The binder covered a surface of a CoA-binding domain-containing protein where several loops meet two helical stretches, offering hydrophobic side chains, exposed backbone and a few charged groups. All structures and binding outcomes described here were computed rather than measured.

Target sequence: MDEKLIKKFLDKGNIFAVVGASKDPNKYGYQVYKDLREAGYEVYPVNPNAEEILSDKCYSGLEDLPAKPGVVNVVVPPKVTEEIVKTCRRLGITRVWMQPGSESETAVKFCEDNGIDVVHGVCVMVERRSRM

Starting minibinder, 94 residues: DEEEFEKNLSLQFGLSWFRYLGFSDEELKKFAELYKKLQNSEDFKKLVKEFPKEGDFEKALEKAIEYLEKNKPEDVSDEFLEMLKKALEKAKKR

Predicted starting complex, target first:
Amino acid sequence: MDEKLIKKFLDKGNIFAVVGASKDPNKYGYQVYKDLREAGYEVYPVNPNAEEILSDKCYSGLEDLPAKPGVVNVVVPPKVTEEIVKTCRRLGITRVWMQPGSESETAVKFCEDNGIDVVHGVCVMVERRSRM
Amino acid sequence: DEEEFEKNLSLQFGLSWFRYLGFSDEELKKFAELYKKLQNSEDFKKLVKEFPKEGDFEKALEKAIEYLEKNKPEDVSDEFLEMLKKALEKAKKR
């Protein structure tokens, strides 16, 4: 676990996108989005199957966001993560946080090979709350 | 399968907290083994849905332990409950 990298990702000046955000409170995509939003981050929910989450506009894809995120947090199946990191490269997004359970060795290697900083194996909610 | 994905995320959330608390890789593997045996338990399913909603991890652990001790479900081992109690003690020290 790289403490310096995690601190850089959690900087309050970073805009977050949560890919896999959900309006279902029983899903982790909801909890991750809500956690970051309540912590005061500027955060955009991304889910092609929802128009609103917690009364915020939900975007279909990273391409549709009104500002380029400093960190993309992914909470989607690993095969979807593999596609999301390709989009991150195309959009010049350089920081990806893969929630445990969403990571893929292929996606991690892609990030490493393309100059994208990646945090994986640790949960953003745990790391944020432990530094409160 | 979406349900299977969400079940795995619940396990990973628990593992993430245990890792933060300094549990060894061997202890994390044991937690995962015990956790997976409980995936069809209705009491455990209820616990898993409510656990991440509490933002204070120490309080979330207290609630989980209290729930399990009150309901004493047959499929939750004493070993699993003891691991939760160990996690709570570690959380209180931090």

The binder's first helix supplied most of the starting interface. Its Phe5 lay against target Val75, Val76 and Pro77, its Leu9 and Phe13 met target Tyr28, and its Phe13, Ser16, Trp17 and Tyr20 gathered around target Val126. The third helix reached the target between Pro25 and Gln31. Each mutant was made from, and compared with, the best design so far, called the template.

## Mutant 1: K53E

K53E, in the third helix, was predicted to diminish binding. Lys53 had rested on target Pro25 and hydrogen-bonded to Asn26. The glutamate instead formed a hydrogen bond to target Gln31 and a salt bridge with Lys34, which apparently did not repay the loss.

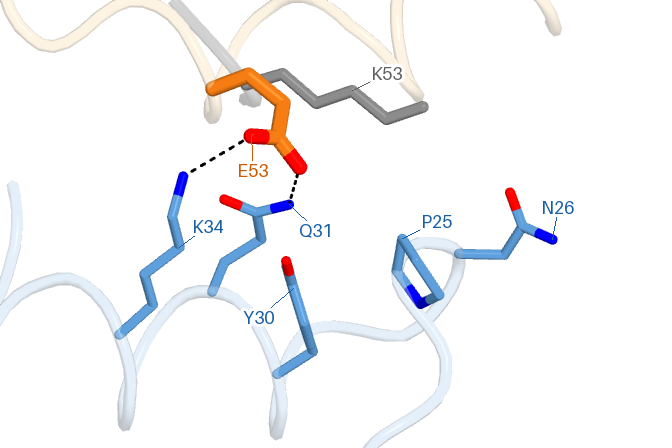
K53E near target Pro25, Asn26, Gln31 and Lys34, with the old side chain gray, the new one orange and target residues blue. Dashes in these pictures mark polar contacts in a single prediction; the text goes by what most predictions agree on, which may be fewer bonds.

## Mutant 2: Q12T, E54D

With Q12T and E54D, the modelled interaction became much weaker. Gln12 had leaned on target Pro100, while Glu54 only grazed target Arg129. The mutant could not be placed reliably. Threonine's shorter reach and poorer fit to a helix may have mattered, but neither mutation was tested alone.

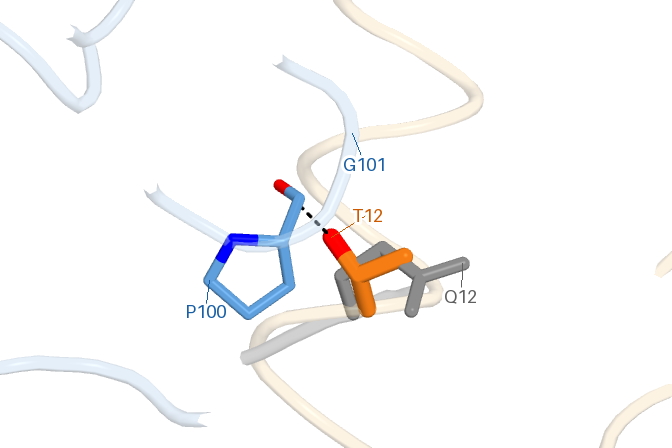
Q12T beside target Pro100 and Gly101.

## Mutant 3: E6Q, S10Y

E6Q and S10Y, both in the first helix, were predicted to boost binding, and this mutant became the template. Gln6 kept the glutamate's contact with target Lys27 and its hydrogen bond to the Tyr28 backbone. Where Ser10 had hardly reached target Tyr28, Tyr10 packed against it and hydrogen-bonded to the Asn26 backbone, a plausible but unisolated source of the gain. Elsewhere, binder Pro52 and Glu54 gained backbone hydrogen bonds to target Arg129, and binder Lys53 lost its bond to target Asn26.

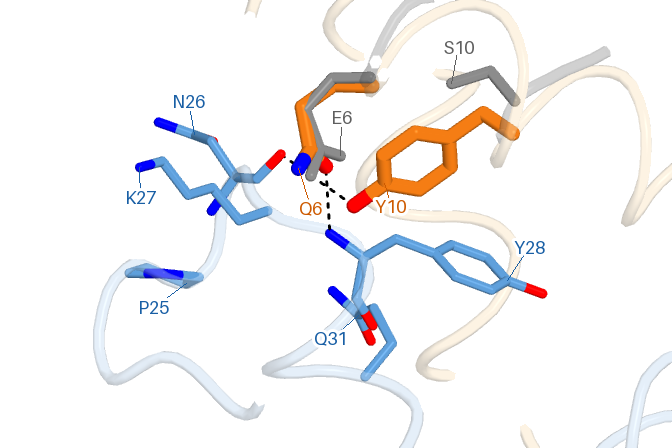
E6Q and S10Y with target Asn26, Lys27 and Tyr28.

## Mutant 4: F13W, K53F

F13W with K53F was predicted to be very harmful. Phe13 had touched target Tyr28, Cys123, Met125 and Val126, but tryptophan kept only Tyr28, suggesting that its larger ring fitted poorly. Phe53 spread over target Asn26, Lys27, Tyr28 and Gln31, while binder Leu9, Lys49 and Pro52 lost contacts. Either mutation could have been responsible.

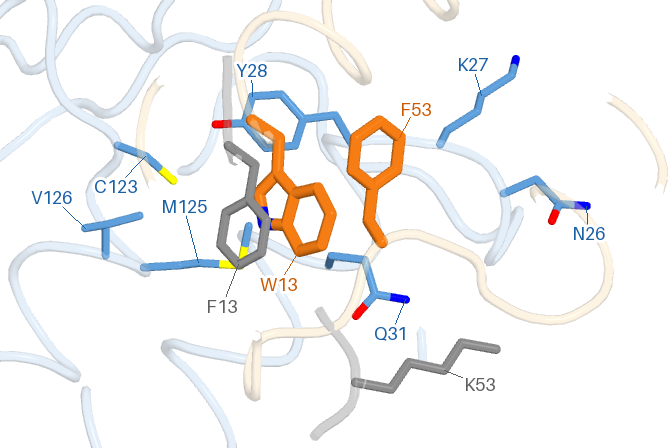
F13W and K53F with target Tyr28, Gln31, Met125 and Val126.

## Mutant 5: F13Y, S16Q, K53E

F13Y, S16Q and K53E together strengthened the modelled interaction, and all three were carried forward. Tyr13 retained most of the phenylalanine's packing and added a hydrogen bond to target Arg129. Ser16 had touched only target Val126, whereas the longer Gln16 also reached target Val122 and Cys123, hydrogen-bonding to the Cys123 backbone and to Glu127. Binder position 53 merely brushed target Gln31 before and after. K53E, unfavorable earlier, perhaps cost less now that the lysine's original contacts were gone.

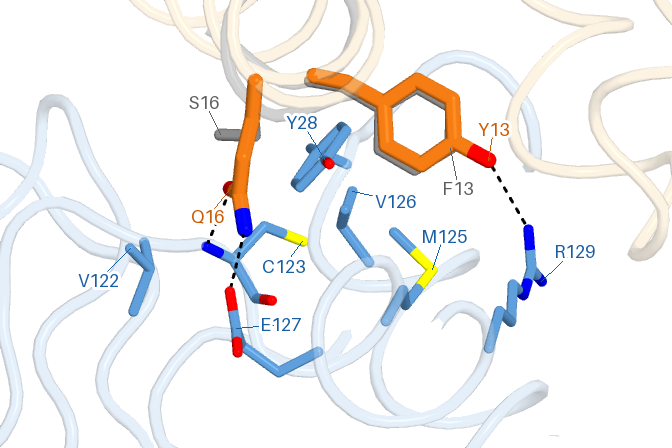
F13Y and S16Q with target Cys123, Val126, Glu127 and Arg129.

## Mutant 6: Q6E, Q16N

Q6E and Q16N were predicted to diminish binding sharply, and no dependable pose emerged. In the starting design, Glu6 had made the same contacts as Gln6, so position 16 seemed the likelier cause. Asparagine is one methylene shorter than glutamine and may not have spanned target Cys123 and Glu127.

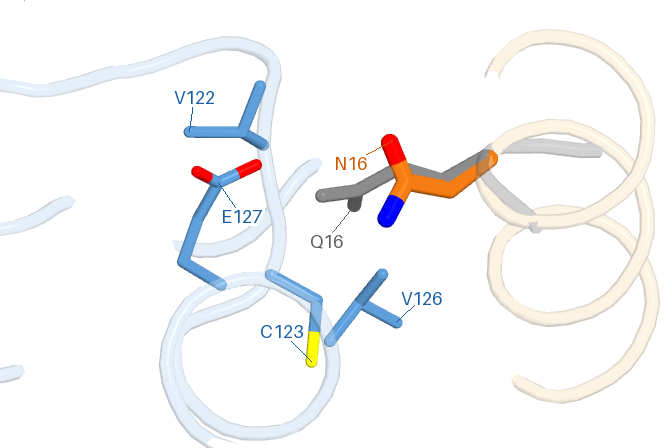
Q16N laid onto the template's pose, near target Cys123 and Glu127.

## Mutant 7: Y10L

Y10L made the modelled interaction much weaker. Tyr10 had bonded to the backbone of target Asn26 and packed against Tyr28 and Gln31, while leucine held no lasting contact, probably lacking both reach and a hydroxyl. Binder Tyr13 also lost its hydrogen bond to target Arg129.

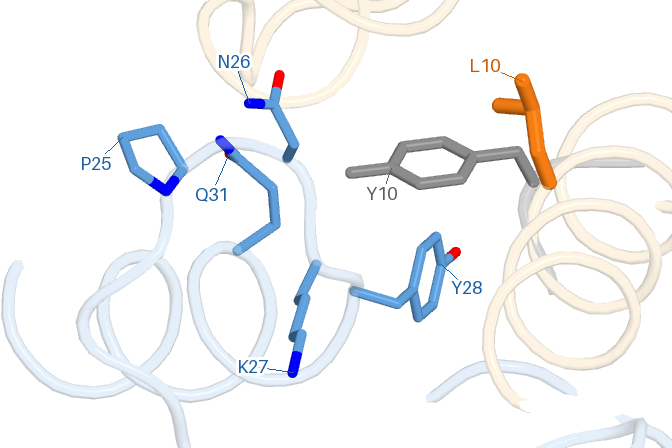
Y10L beside target Asn26, Tyr28 and Gln31.

## Mutant 8: F5N, L9I, Y13M

The combination of F5N, L9I and Y13M was predicted to be very harmful, leaving the binder's placement uncertain. The original residues had formed a hydrophobic ridge covering target Val75 to Pro77, Tyr28, Met125 and Val126. Removing two aromatic rings plausibly eroded it, although the individual effects could not be separated.

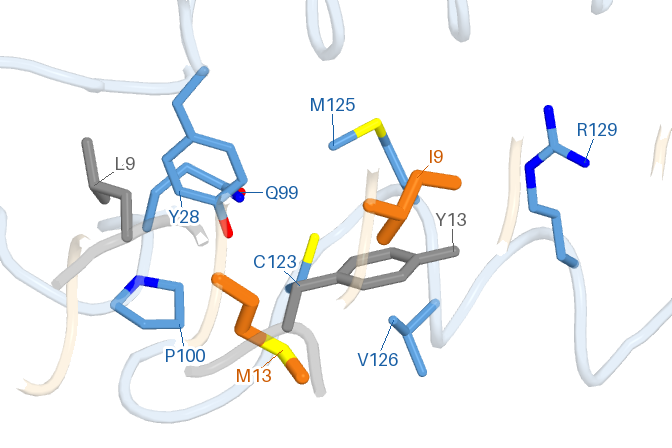
Y13M and L9I with target Tyr28, Met125, Val126 and Arg129.

## Mutant 9: Y10F, K49E

Y10F and K49E weakened the modelled interaction. Phe10 still packed against target Tyr28 and Gln31 but, without the hydroxyl, lost the bond to the Asn26 backbone. Lys49 had also hydrogen-bonded to target Asn26, which Glu49 scarcely touched. Both losses may have counted.

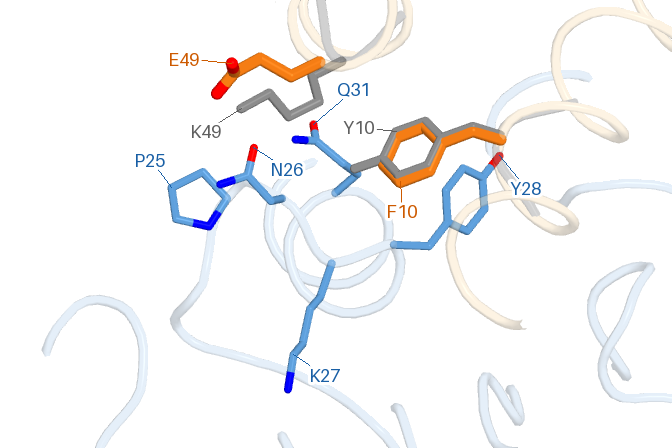
Y10F and K49E around target Asn26, Lys27 and Tyr28.

## Mutant 10: E2V, N8M, Q12H

E2V, N8M and Q12H were predicted to diminish binding greatly. In the template, Glu2 formed a salt bridge with target Lys27, Asn8 skimmed target Gly101, and Gln12 met target Pro100. Valine cannot form that bridge, but without a trustworthy pose the cause stayed unresolved.

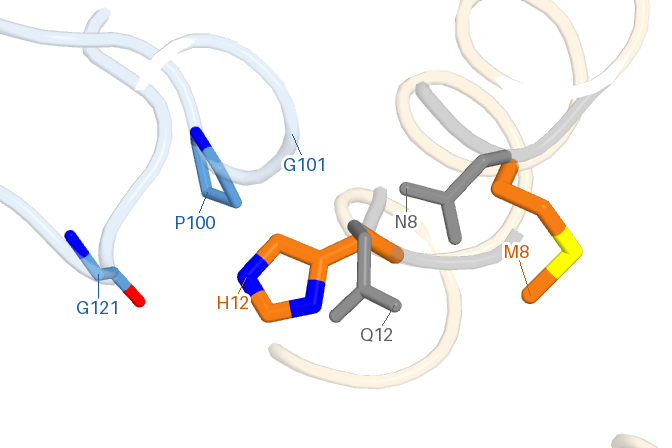
Q12H and N8M laid onto the template's pose, near target Pro100 and Gly101.

## Mutant 11: F5W, Q16N

With F5W and Q16N, the modelled interaction grew far weaker and had no well-defined geometry. The pair enlarged the ring facing target Val75 to Pro77 and shortened the side chain bonded to target Cys123 and Glu127. Q16N had again accompanied a large drop, though never alone.

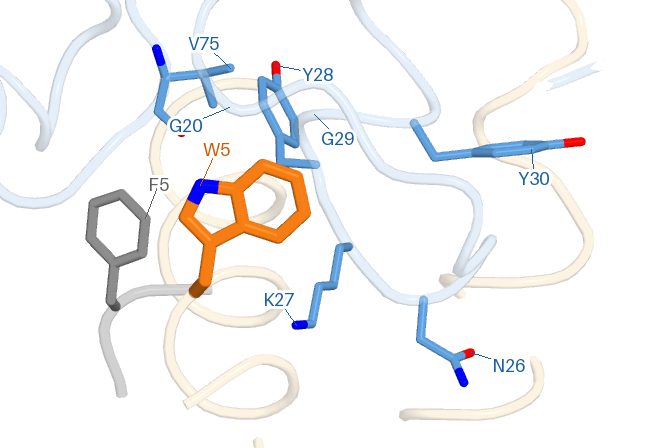
F5W laid onto the template's pose, near target Lys27, Tyr28 and Val75.

## Mutant 12: Y20V

Y20V was predicted to be helpful and was carried forward. Tyr20 had contacted target Met1, Val126, Glu127 and Ser130, with a hydrogen bond to Glu127, whereas valine touched only Ser130. Hydrogen bonds appeared from the binder's Glu53 backbone to target Gln31, and from binder Arg94 to the target's Ser130 backbone. The local contacts did not explain the gain, though a smaller residue may have let the binder settle better.

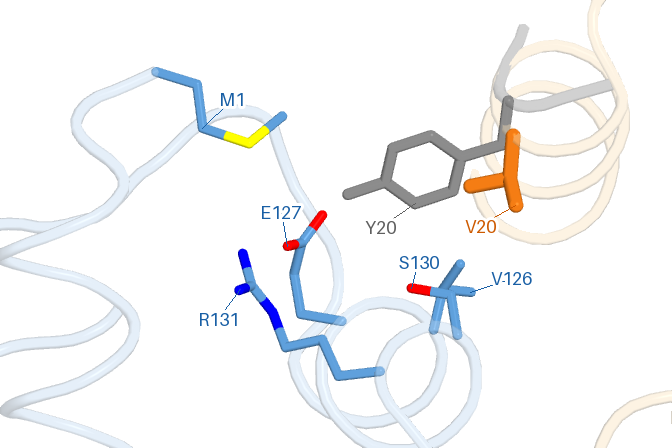
Y20V with target Met1, Val126, Glu127 and Ser130.

## Mutant 13: F5W, L9I, Q16H

F5W, L9I and Q16H were predicted to diminish binding markedly. Trp5 added a hydrogen bond to the backbone of target Gly101, and His16 preserved the glutamine's bonds. However, Ile9 lost target Val75, and binder Glu2, Val20 and Glu53 all lost contacts. Bulkier rings and altered branching may have shifted the binder as a whole.

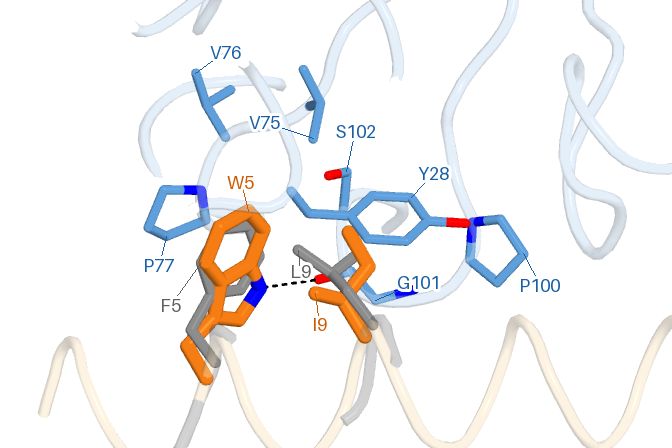
F5W and L9I with target Tyr28, Val75, Pro77 and Gly101.

## Mutant 14: Q12F

Q12F was predicted to be harmless but brought no clear gain, so the template kept Gln12. Phenylalanine maintained the contact with target Pro100 and extended it to Gly101, suggesting that this loop accepted a ring and did not need the amide.

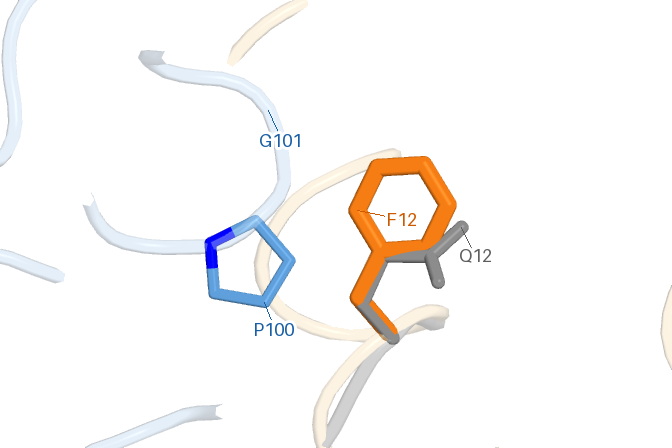
Q12F beside target Pro100 and Gly101.

## Mutant 15: L9F, V20M

L9F and V20M left the modelled interaction much weaker. Phe9 kept target Tyr28 but exchanged Val75 for Gln31 and Met125, while Met20 added target Val126. Binder Tyr10 lost its hold on both target Asn26 and Tyr28, possibly crowded out by the new ring beside it.

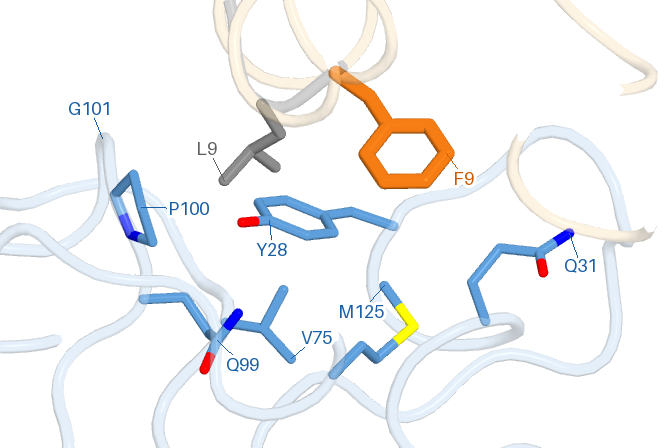
L9F with target Tyr28, Gln31, Val75 and Met125.

## Mutant 16: E53D

E53D left predicted binding about the same and was not adopted. Aspartate kept the backbone hydrogen bond to target Gln31 and added a salt bridge with Lys34. As in mutant 1, that bridge came without a net benefit, perhaps because water competes well for surface charges.

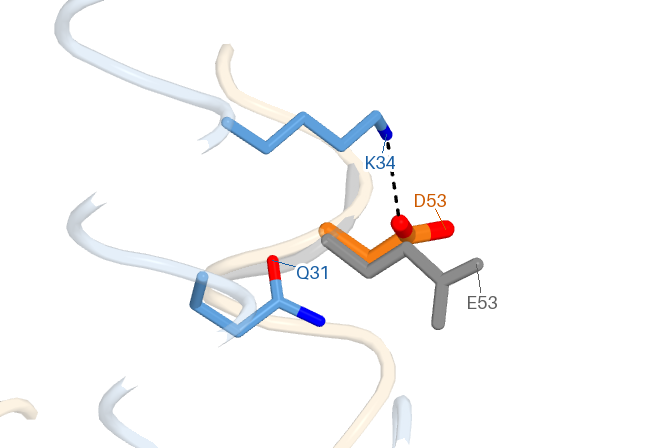
E53D with target Gln31 and Lys34.

## Mutant 17: K30R, P52M

K30R with P52M was predicted to be neutral, and the template stood. Binder position 30, in the second helix, made no stable target contact with either side chain. Met52 retained the proline's contacts and added target Tyr28, possibly offset by losses elsewhere, including the bond from binder Gln16 to target Glu127.

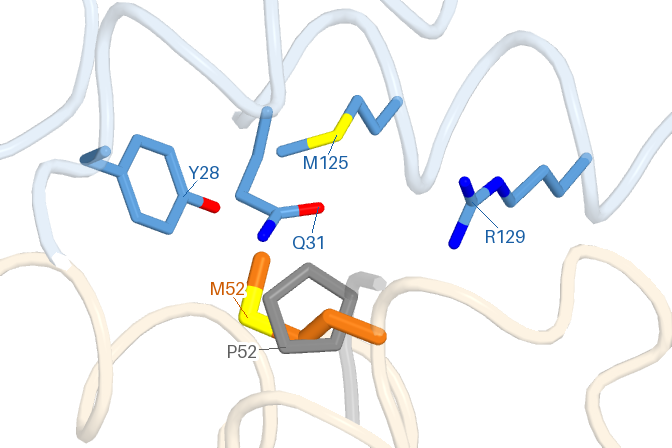
P52M with target Tyr28, Gln31, Met125 and Arg129.

## Mutant 18: Q6E, Q16F, V20M

Q6E, Q16F and V20M were predicted to be severely harmful, and the complex could not be modelled with confidence. Phenylalanine cannot replace the glutamine's side-chain hydrogen bonds to target Cys123 and Glu127, though the restored charge at binder position 6 or added bulk at 20 may also have contributed.

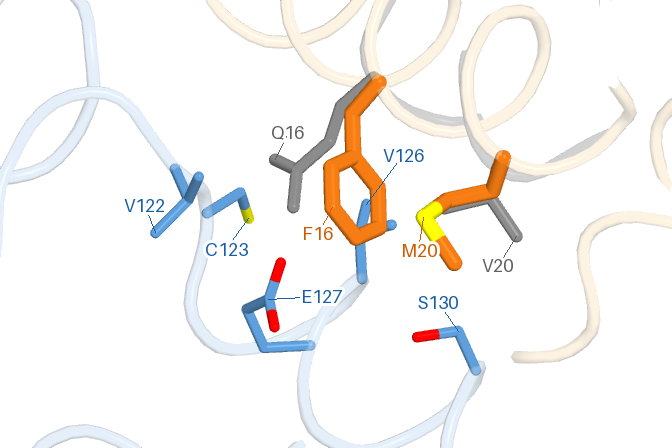
Q16F and V20M laid onto the template's pose, near target Cys123, Glu127 and Ser130.

## Mutant 19: Y10M

Y10M was predicted to diminish binding. Methionine still lay against target Tyr28 but lost the hydrogen bond to the Asn26 backbone. Together with the leucine and phenylalanine mutants, this suggested that the site rewarded both packing and a well-placed hydroxyl.

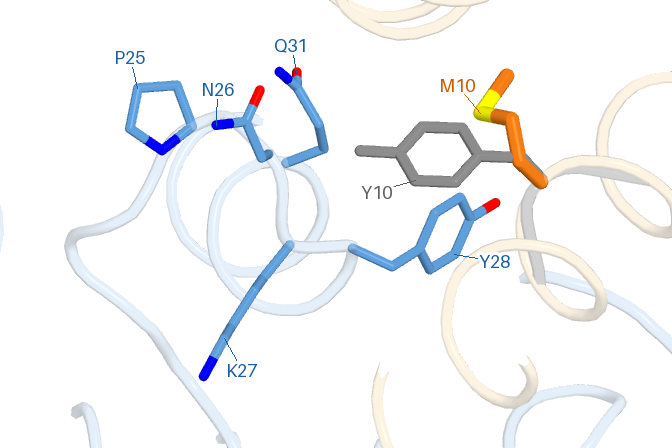
Y10M beside target Asn26 and Tyr28.

## The final design

The best design was mutant 12, carrying E6Q, S10Y, F13Y, S16Q, Y20V and K53E. Its interface was modelled confidently, and it was predicted to bind far better than the starting design.

Final sequence: DEEEFQKNLYLQYGLQWFRVLGFSDEELKKFAELYKKLQNSEDFKKLVKEFPEEGDFEKALEKAIEYLEKNKPEDVSDEFLEMLKKALEKAKKR

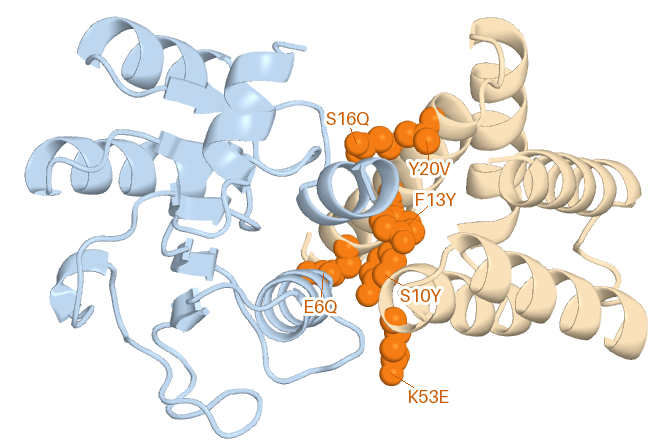
The final complex, with the target pale blue, the binder pale orange and side chains that differ from the start as orange spheres.

The predictions favored a first helix that combined hydrophobic packing with side chains long enough to reach polar partners. Binder Phe5 and Leu9 covered the target's Val75 loop and Tyr28, with binder Glu2 and Gln6 engaging target Lys27. The clearest preference was for tyrosine at position 10, joining target Tyr28 to the Asn26 backbone. Binder Tyr13 and Gln16, introduced together, packed around target Val126 alongside binder Trp17 and bonded to target Arg129, Cys123 and Glu127. A small valine was favored over tyrosine at position 20, while binder Phe12, Met52 and Asp53 were merely tolerated.

The predictions disfavored replacing binder Tyr10. On the evidence of combined mutations only, they also disfavored altering Phe5 or Leu9, placing tryptophan or methionine at 13, and exchanging Gln16 for a shorter or ring-bearing residue. Extra contacts, including salt bridges to target Lys34, did not by themselves ensure stronger predicted binding.